An aspartate set among aromatic and aliphatic side chains is the most distinctive residue of this site on the target, a DUF4810 domain-containing protein from Bacteroidota. The binder is a 93-residue helical minibinder. All structures and effects of substitutions described here are computed, not measured.

Target sequence: MKKLKYLSTAFILMLTISSCTTQKPLYNWKGYDNAVYAYTKNADESSIEDLTKIYDKLIEKPAGTRKTPPPGVCADYGYILIKKGDIAKGKELLIKETVLYPESKPFIDRIIKRIEQ

Starting binder: SDDDDAEDLEELKKFLKKNFKKLVKKVVDKDDDDVSDDDIEELLKFMRLSNILIAKATPAQIRKILKLAKESPEKFTPDVLMKLAKAILEANQ

A model of the two together, with the target as the first chain:
């Protein structure tokens, strides 16, 4: 009787431990989905402003287990800034994207090449 | 199970990354004069919409997406991802 009680308790504890060890998100996604969908659907002044506010948060206070902005955030924001005429900050963010996500380097290098002629 | 759901999510991430690399190659292989702002924005759109799928798709939605990916991997354009993202966000509200 006591051994069966302890096995049930150990089983419940193992389930609890497994729940505590399930994956946490690599990135903080708060607000990203709605802002990105609105911008992608209709890139108007309001949706650009909302998206860039979310991107500022993701870049300034990244969270999740990786503690970096999600893939594409720096690239997308950098390109938006370049189109608005802020070339210096835009390029800085594009370069940051290649440091954080080397798999994007061929793509980002092509963007930078276009900017520099 | 939870383990199967995690494996399905990782398979989705791998598929989207592989598809993105193929799209990037098509743009990178163009002559400099042939690369347009639309080419760049389509790739950025793919990344944005991929992130919505990864962040918000339920296990059942992931399995449906993976079935479509196995049947028609070449059809996963940014426009198709937009439709999938819309469906996911509306269903999960």
């Amino acid at each position: 009787m006591k051994k069966l009680k302890y096995l049930s308790t150990a089983f419940i504890l193992m389930l609890t431990i497994s729940s505590c060890t399930t994956q946490k998100p690599l990135y903080n996604w708060k607000g990203y989905d709605n802002a990105v969908y609105a911008y992608t659907k209709n890139a108007d002044e309001s949706s650009i402003e909302d998206l860039t506010k979310i991107y500022d948060k993701l870049i300034e206070k990244p969270a999740g287990t990786r503690k970096t902005p999600p893939p594409g955030v720096c690239a997308d924001y950098g390109y938006i800034l370049i189109k608005k005429g802020d070339i210096a900050k835009g390029k800085e963010l594009l370069i940051k994207e290649t440091v954080l996500y080397p798999e994007s380097k061929p793509f980002i290098d092509r963007i930078i090449k276009r900017i520099e002629q | 199970s939870d383990d199967d759901d995690a494996e399905d999510l990782e398979e989705l991430k791998k598929f989207l990354k592989k598809n993105f690399k193929k799209l990037v190659k098509k743009v990178v292989d163009k002559d400099d004069d042939d690369v347009s702002d639309d080419d760049i924005e389509e790739l950025l759109k793919f990344m944005r919409l991929s992130n919505i799928l990864i962040a918000k798709a339920t296990p059942a939605q992931i399995r449906k997406i993976l079935k479509l990916a196995k049947e028609s991997p070449e059809k996963f354009t940014p426009d198709v991802l937009m439709k999938l993202a819309k469906a996911i966000l509306e269903a999960n509200q």

That aspartate is the target's Asp76. The binder's second helix runs past it, from target Tyr79 to Trp29, while its first helix lies against target Phe107. Each trial modifies the baseline, meaning the best design so far.

## Trial 1: N51W

Binder Asn51, in helix 2, touches target Trp29 and hydrogen-bonds to target Tyr32 and the Pro71 backbone. Once N51W is adopted, the binder is predicted to bind far more loosely.

Tryptophan reaches target Phe11 and Leu15, but both hydrogen bonds disappear and the pose shifts. The added nonpolar contact probably cannot replace those bonds.

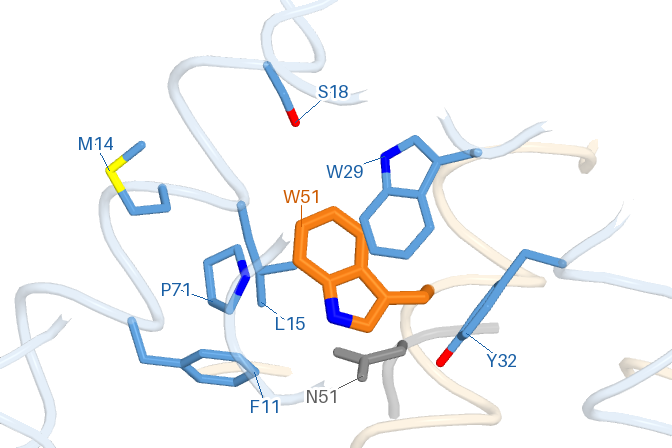
N51W near target Trp29, Tyr32 and Pro71, with the old side chain gray, the new one orange and target residues blue. The close-ups each come from a single predicted structure, whose polar contacts are dashed; the text goes by what most predictions agree on, which may be fewer bonds.

## Trial 2: I40V/N51V

Asn51 changes again, alongside binder Ile40, which rests against target Tyr79, Phe107, Ile111 and Arg114. Once I40V/N51V is made, the predicted interaction is severely undermined.

Val40 no longer reaches target Arg114, and Val51 makes neither of asparagine's hydrogen bonds. Those bonds are again a plausible cause, though either substitution could contribute.

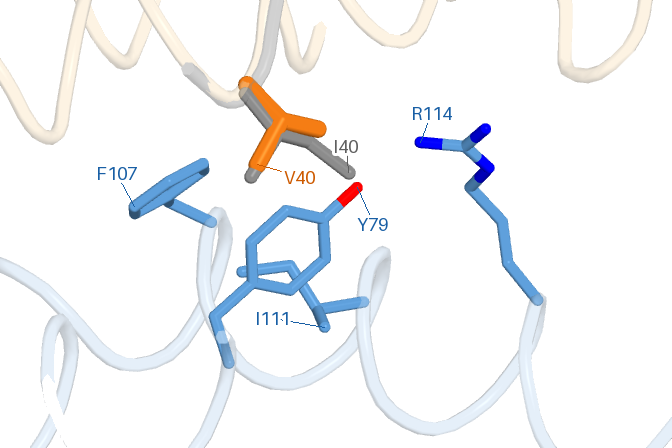
I40V beside target Tyr79, Phe107, Ile111 and Arg114.

## Trial 3: D29K

Binder Asp29, at the end of helix 1, has no consistent contact with the target. D29K yields a binder predicted to be equivalent to the baseline, and is not kept.

Lysine only grazes target Arg110, so the charge here probably matters little.

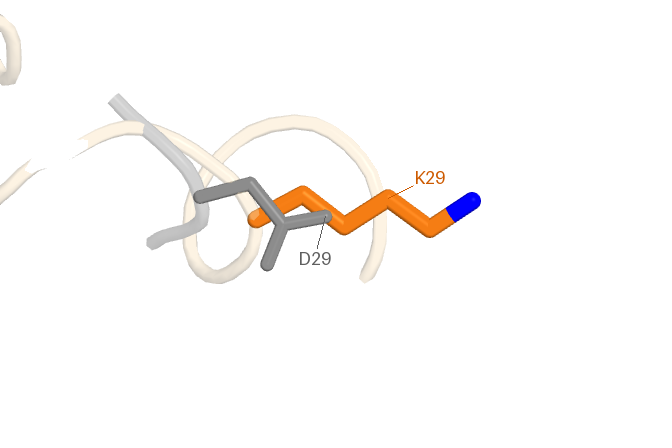
D29K, with no target residue near enough to draw.

## Trial 4: V24E

Binder Val24, in helix 1, leans on target Phe107. With V24E, the binder is predicted to bind more tightly, and this becomes the baseline.

Glutamate still touches Phe107 and also hydrogen-bonds to its backbone, while binder Lys21 bonds to the backbone of target Glu103. These added polar contacts may explain the gain.

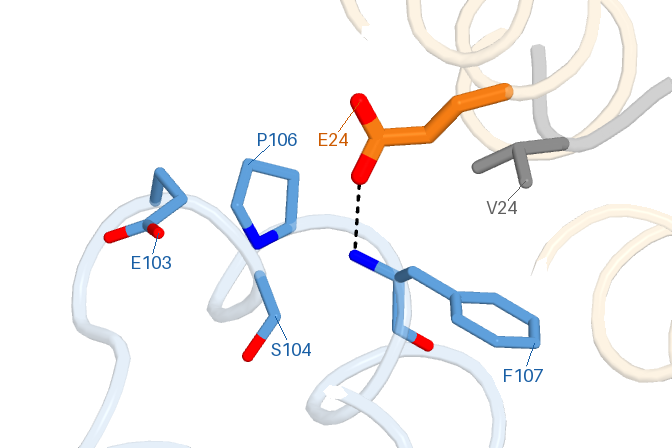
V24E beside target Glu103, Ser104, Pro106 and Phe107.

## Trial 5: K30L/L43V

Binder Lys30, in the loop after helix 1, hydrogen-bonds through its backbone to target Arg110, and Leu43 in helix 2 touches target Phe107. Once K30L/L43V is made, the modelled interaction is strengthened, and both substitutions carry forward.

Both positions keep their contacts. Binder Val27 now meets Phe107, and binder Glu24 moves its hydrogen bond to target Ser104. The smaller Val43 may let helix 1 settle differently around the aromatic ring.

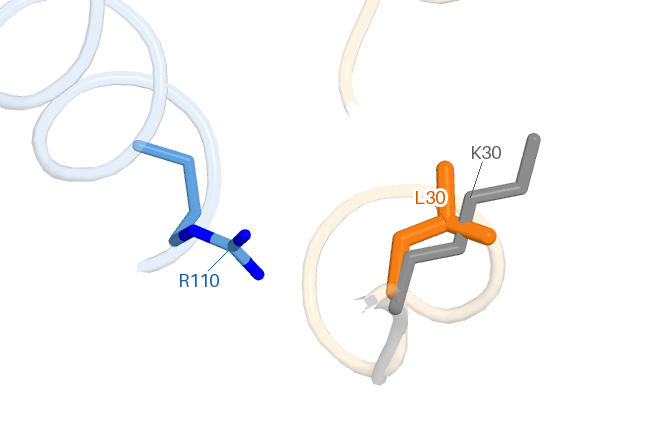
K30L beside target Arg110.

## Trial 6: I40K/M47V

In the baseline's helix 2, Ile40 contacts target Tyr79 and Ile111, and Met47 covers target Pro71 and Gly72. I40K/M47V yields a binder predicted to be looser.

Lys40 puts positive charge near target Arg114, and Val47 loses Gly72. Repulsion, poorer packing or both could be responsible.

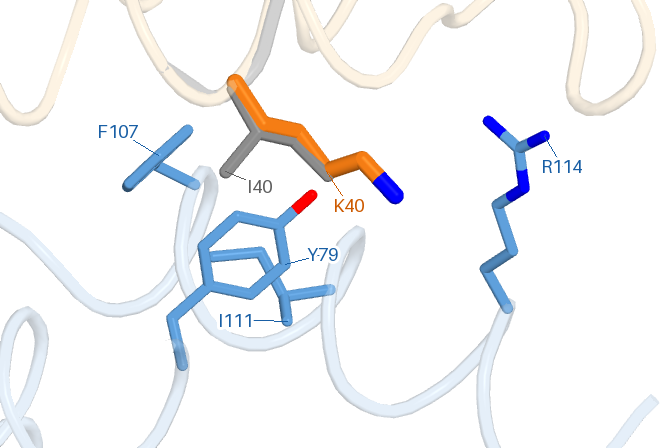
I40K among target Tyr79, Phe107, Ile111 and Arg114.

## Trial 7: E24I/R48E/K86R

Binder Glu24 contacts target Ser104 and Phe107, and Lys86 in helix 4 touches target Tyr37. Arg48, in helix 2, lies against target Val36 and Tyr39, hydrogen-bonds to Thr40 and forms a salt bridge with Asp76. With E24I/R48E/K86R, predicted binding is far looser.

Ile24 loses the Ser104 bond and Arg86 gains one to Tyr37. The likeliest problem is that Glu48 replaces a salt bridge with like charges at Asp76, though this trial does not isolate it.

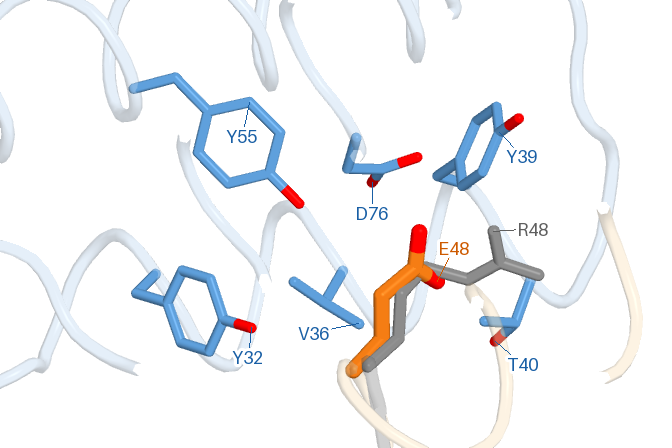
R48E near target Val36, Tyr39, Thr40 and Asp76, with the old binder laid onto the new pose.

## Trial 8: E24V/V43L

Binder Glu24 and Val43 both touch target Phe107, and Glu24 also bonds to target Ser104. Once E24V/V43L restores their starting residues, the predicted interaction is weakened.

Both replacements still touch Phe107, but binder Val27 and Val28 leave it, and the Ser104 bond is gone. Either reversion could account for the loss.

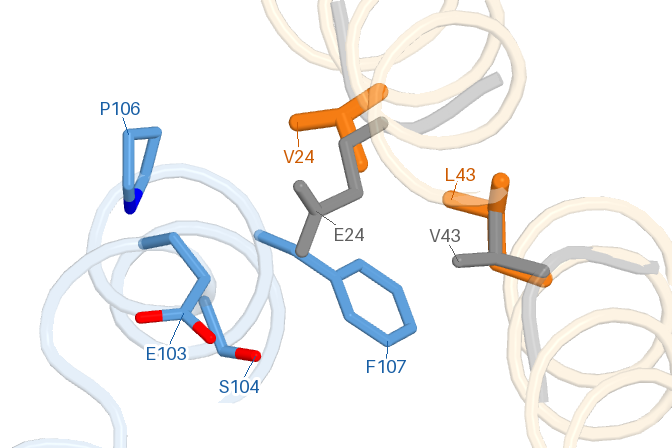
E24V/V43L near target Ser104, Pro106 and Phe107.

## Trial 9: R48F/A55M

Binder Arg48 pairs with target Asp76, and Ala55, further along helix 2, touches target Trp29. R48F/A55M yields a binder expected to be much looser.

Phe48 keeps contact with target Val36 and Tyr39 but loses the salt bridge and hydrogen bonds. Met55 additionally reaches target Tyr32 and Asp33. Nonpolar bulk seems a poor replacement for a charged partner to Asp76.

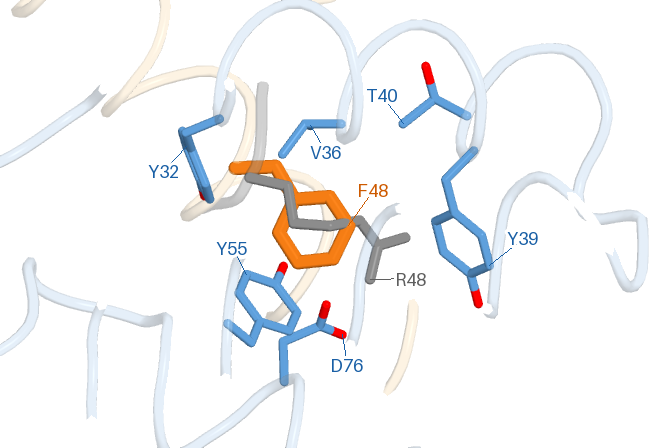
R48F among target Val36, Tyr39, Thr40 and Asp76.

## Trial 10: L44D/K56N

In binder helix 2, Leu44 nestles among target Ala75, Asp76, Tyr79 and Phe107, and Lys56 forms a salt bridge with target Asp33. With L44D/K56N, the binder is predicted to bind far more loosely.

Asp44 gives up the nonpolar contacts and sits against the like-charged Asp76, while Asn56 offers Asp33 only a hydrogen bond. An acid in this largely hydrophobic patch is probably the larger cost.

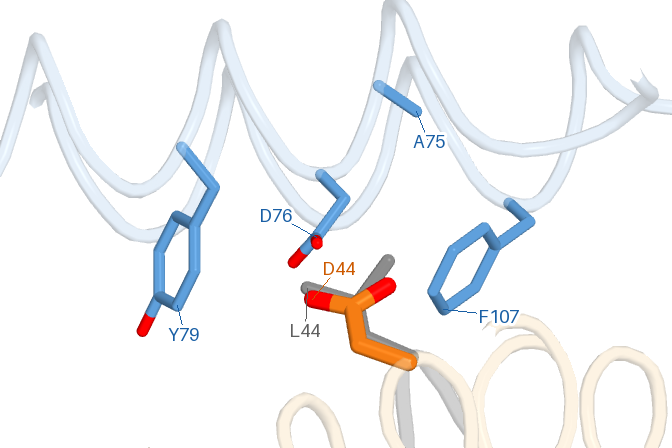
L44D beside target Ala75, Asp76, Tyr79 and Phe107.

## Trial 11: E24V

Binder Glu24, which contacts target Ser104 and Phe107, now changes alone. Once E24V is made, the predicted interaction is about the same, and the baseline stays.

Valine keeps the Phe107 contact, and the Ser104 bond appears dispensable. This design differs from that of trial 8 only at position 43, which suggests valine suits that spot better than leucine.

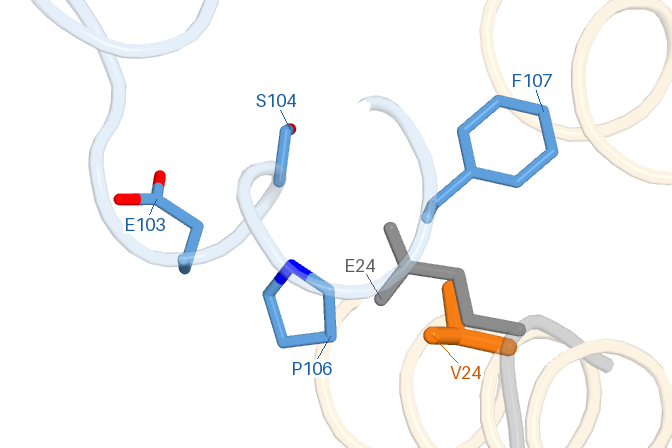
E24V near target Ser104, Pro106 and Phe107.

## Trial 12: D29H/L44K/R48V

Binder Asp29 only brushes target Arg110, Leu44 fills the patch by target Tyr79 and Phe107, and Arg48 pairs with target Asp76. D29H/L44K/R48V yields a binder predicted to be looser.

His29 makes no lasting contact. Val48 loses the salt bridge, and Lys44 takes it over while losing target Ala75 and Phe107. That replacement bridge may be why the drop is smaller than in the other trials removing Arg48.

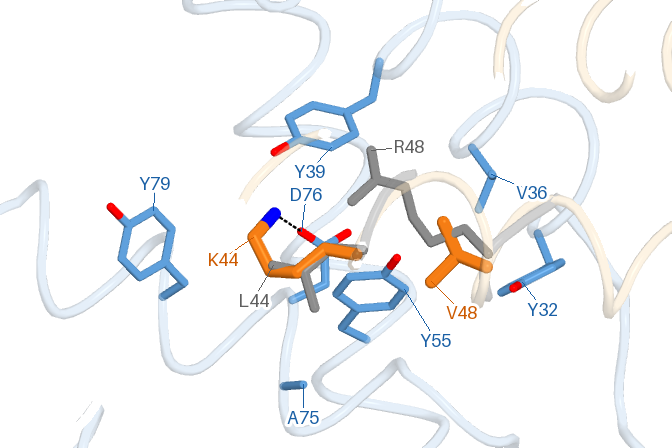
L44K/R48V near target Val36, Asp76 and Tyr79, with the old binder laid onto the new pose.

## Trial 13: E24V/K45E/F76V

Binder Glu24 bonds to target Ser104, Lys45 in helix 2 touches target Thr40, and Phe76, in a binder loop, has no consistent target contact. With E24V/K45E/F76V, predicted binding is tighter, and all three enter the baseline.

The pose shifts. Val24 meets target Pro106 and Phe107, and binder Phe20 gains target Glu103 and Ser104. Neither Glu45 nor Val76 steadily touches the target, and E24V alone is neutral, so direct contacts do not explain the gain.

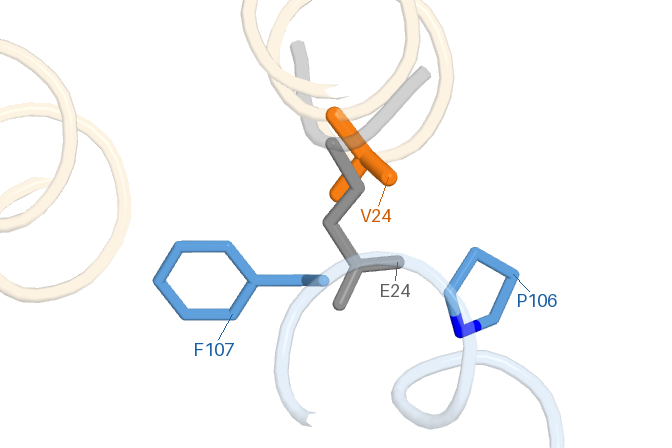
E24V beside target Pro106 and Phe107, with the old binder laid onto the new pose.

## Trial 14: D32A/N51R/K56I

Binder loop residue Asp32 forms salt bridges with target Arg110 and Lys113. Binder Asn51 bonds to target Tyr32 and Pro71, and binder Lys56 pairs with target Asp33. Once D32A/N51R/K56I is made, the modelled interaction is preserved, and the baseline stays.

Ala32 and Ile56 lose their salt bridges. Arg51 keeps both of asparagine's hydrogen bonds, adds one to target Tyr55 and pairs with target Asp76. Gains may offset losses, and position 51 apparently tolerates a large residue that keeps those bonds.

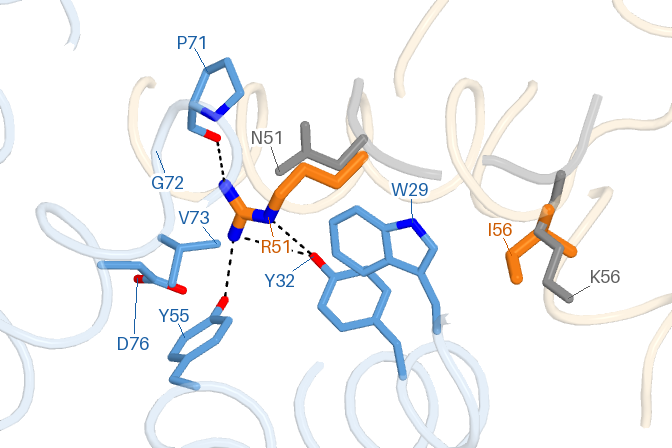
N51R/K56I, with target Trp29, Tyr32, Tyr55, Pro71 and Asp76.

## Trial 15: V28Y

Binder Val28, in helix 1, touches target Pro106 and bonds through its backbone to target Arg110. V28Y yields a binder predicted to match the baseline, and is not kept.

Tyrosine retains Pro106 and lies against Arg110 without the backbone bond, seemingly an even trade.

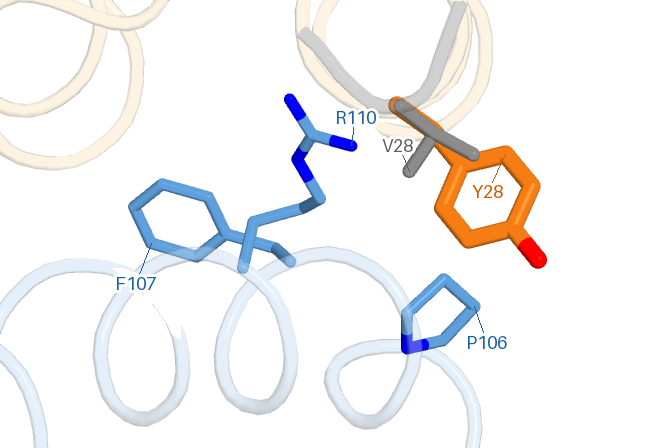
V28Y beside target Pro106, Phe107 and Arg110.

## Trial 16: V27L

Neighbouring binder Val27 also bonds through its backbone to target Arg110. With V27L, the binder is predicted to bind as before, so valine stays.

Leucine keeps the bond and adds side-chain contact with target Phe107 and Arg110, which apparently contributes little.

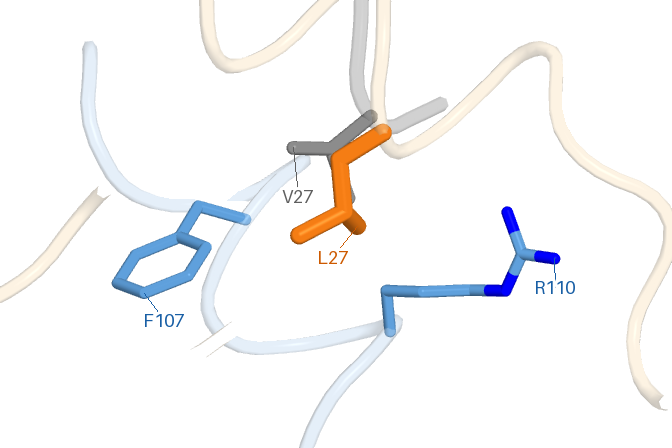
V27L beside target Phe107 and Arg110.

## What the predictions favor

The best design comes from trial 13 and is predicted to bind far better than the start, with a confidently modelled interface. It carries K30L/L43V/K45E/F76V, with position 24 back to valine.

Final binder: SDDDDAEDLEELKKFLKKNFKKLVKKVVDLDDDDVSDDDIEEVLEFMRLSNILIAKATPAQIRKILKLAKESPEKVTPDVLMKLAKAILEANQ

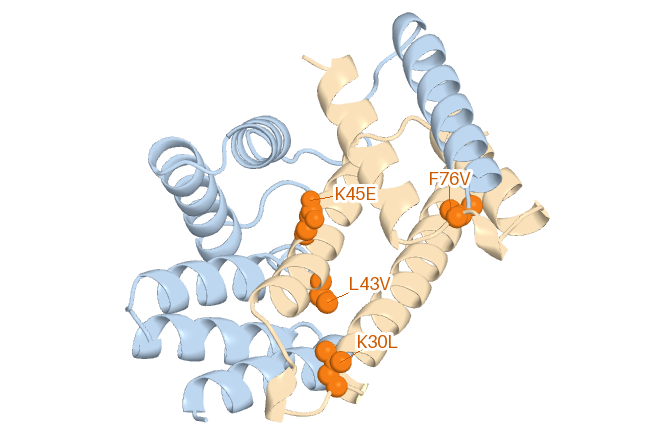
The final complex, with the target pale blue, the binder pale orange and side chains that differ from the start as orange spheres.

The predictions favor an interface carried by binder helix 2, although much of the evidence comes from combined substitutions. Target Asp76 prefers a positive partner, supplied by binder Arg48. Binder position 51 calls for hydrogen bonds to target Tyr32 and the Pro71 backbone, from asparagine or possibly arginine. Nonpolar binder residues Ile40, Val43, Leu44 and Met47 suit the surface around target Gly72, Tyr79 and Phe107, with valine preferred over leucine at 43.

The end of binder helix 1 is more permissive, accepting valine or glutamate at 24 and larger residues at 27 and 28. The predictions disfavor acids facing target Asp76, nonpolar replacements at binder positions 48 and 51, and possibly positive charge beside target Arg114.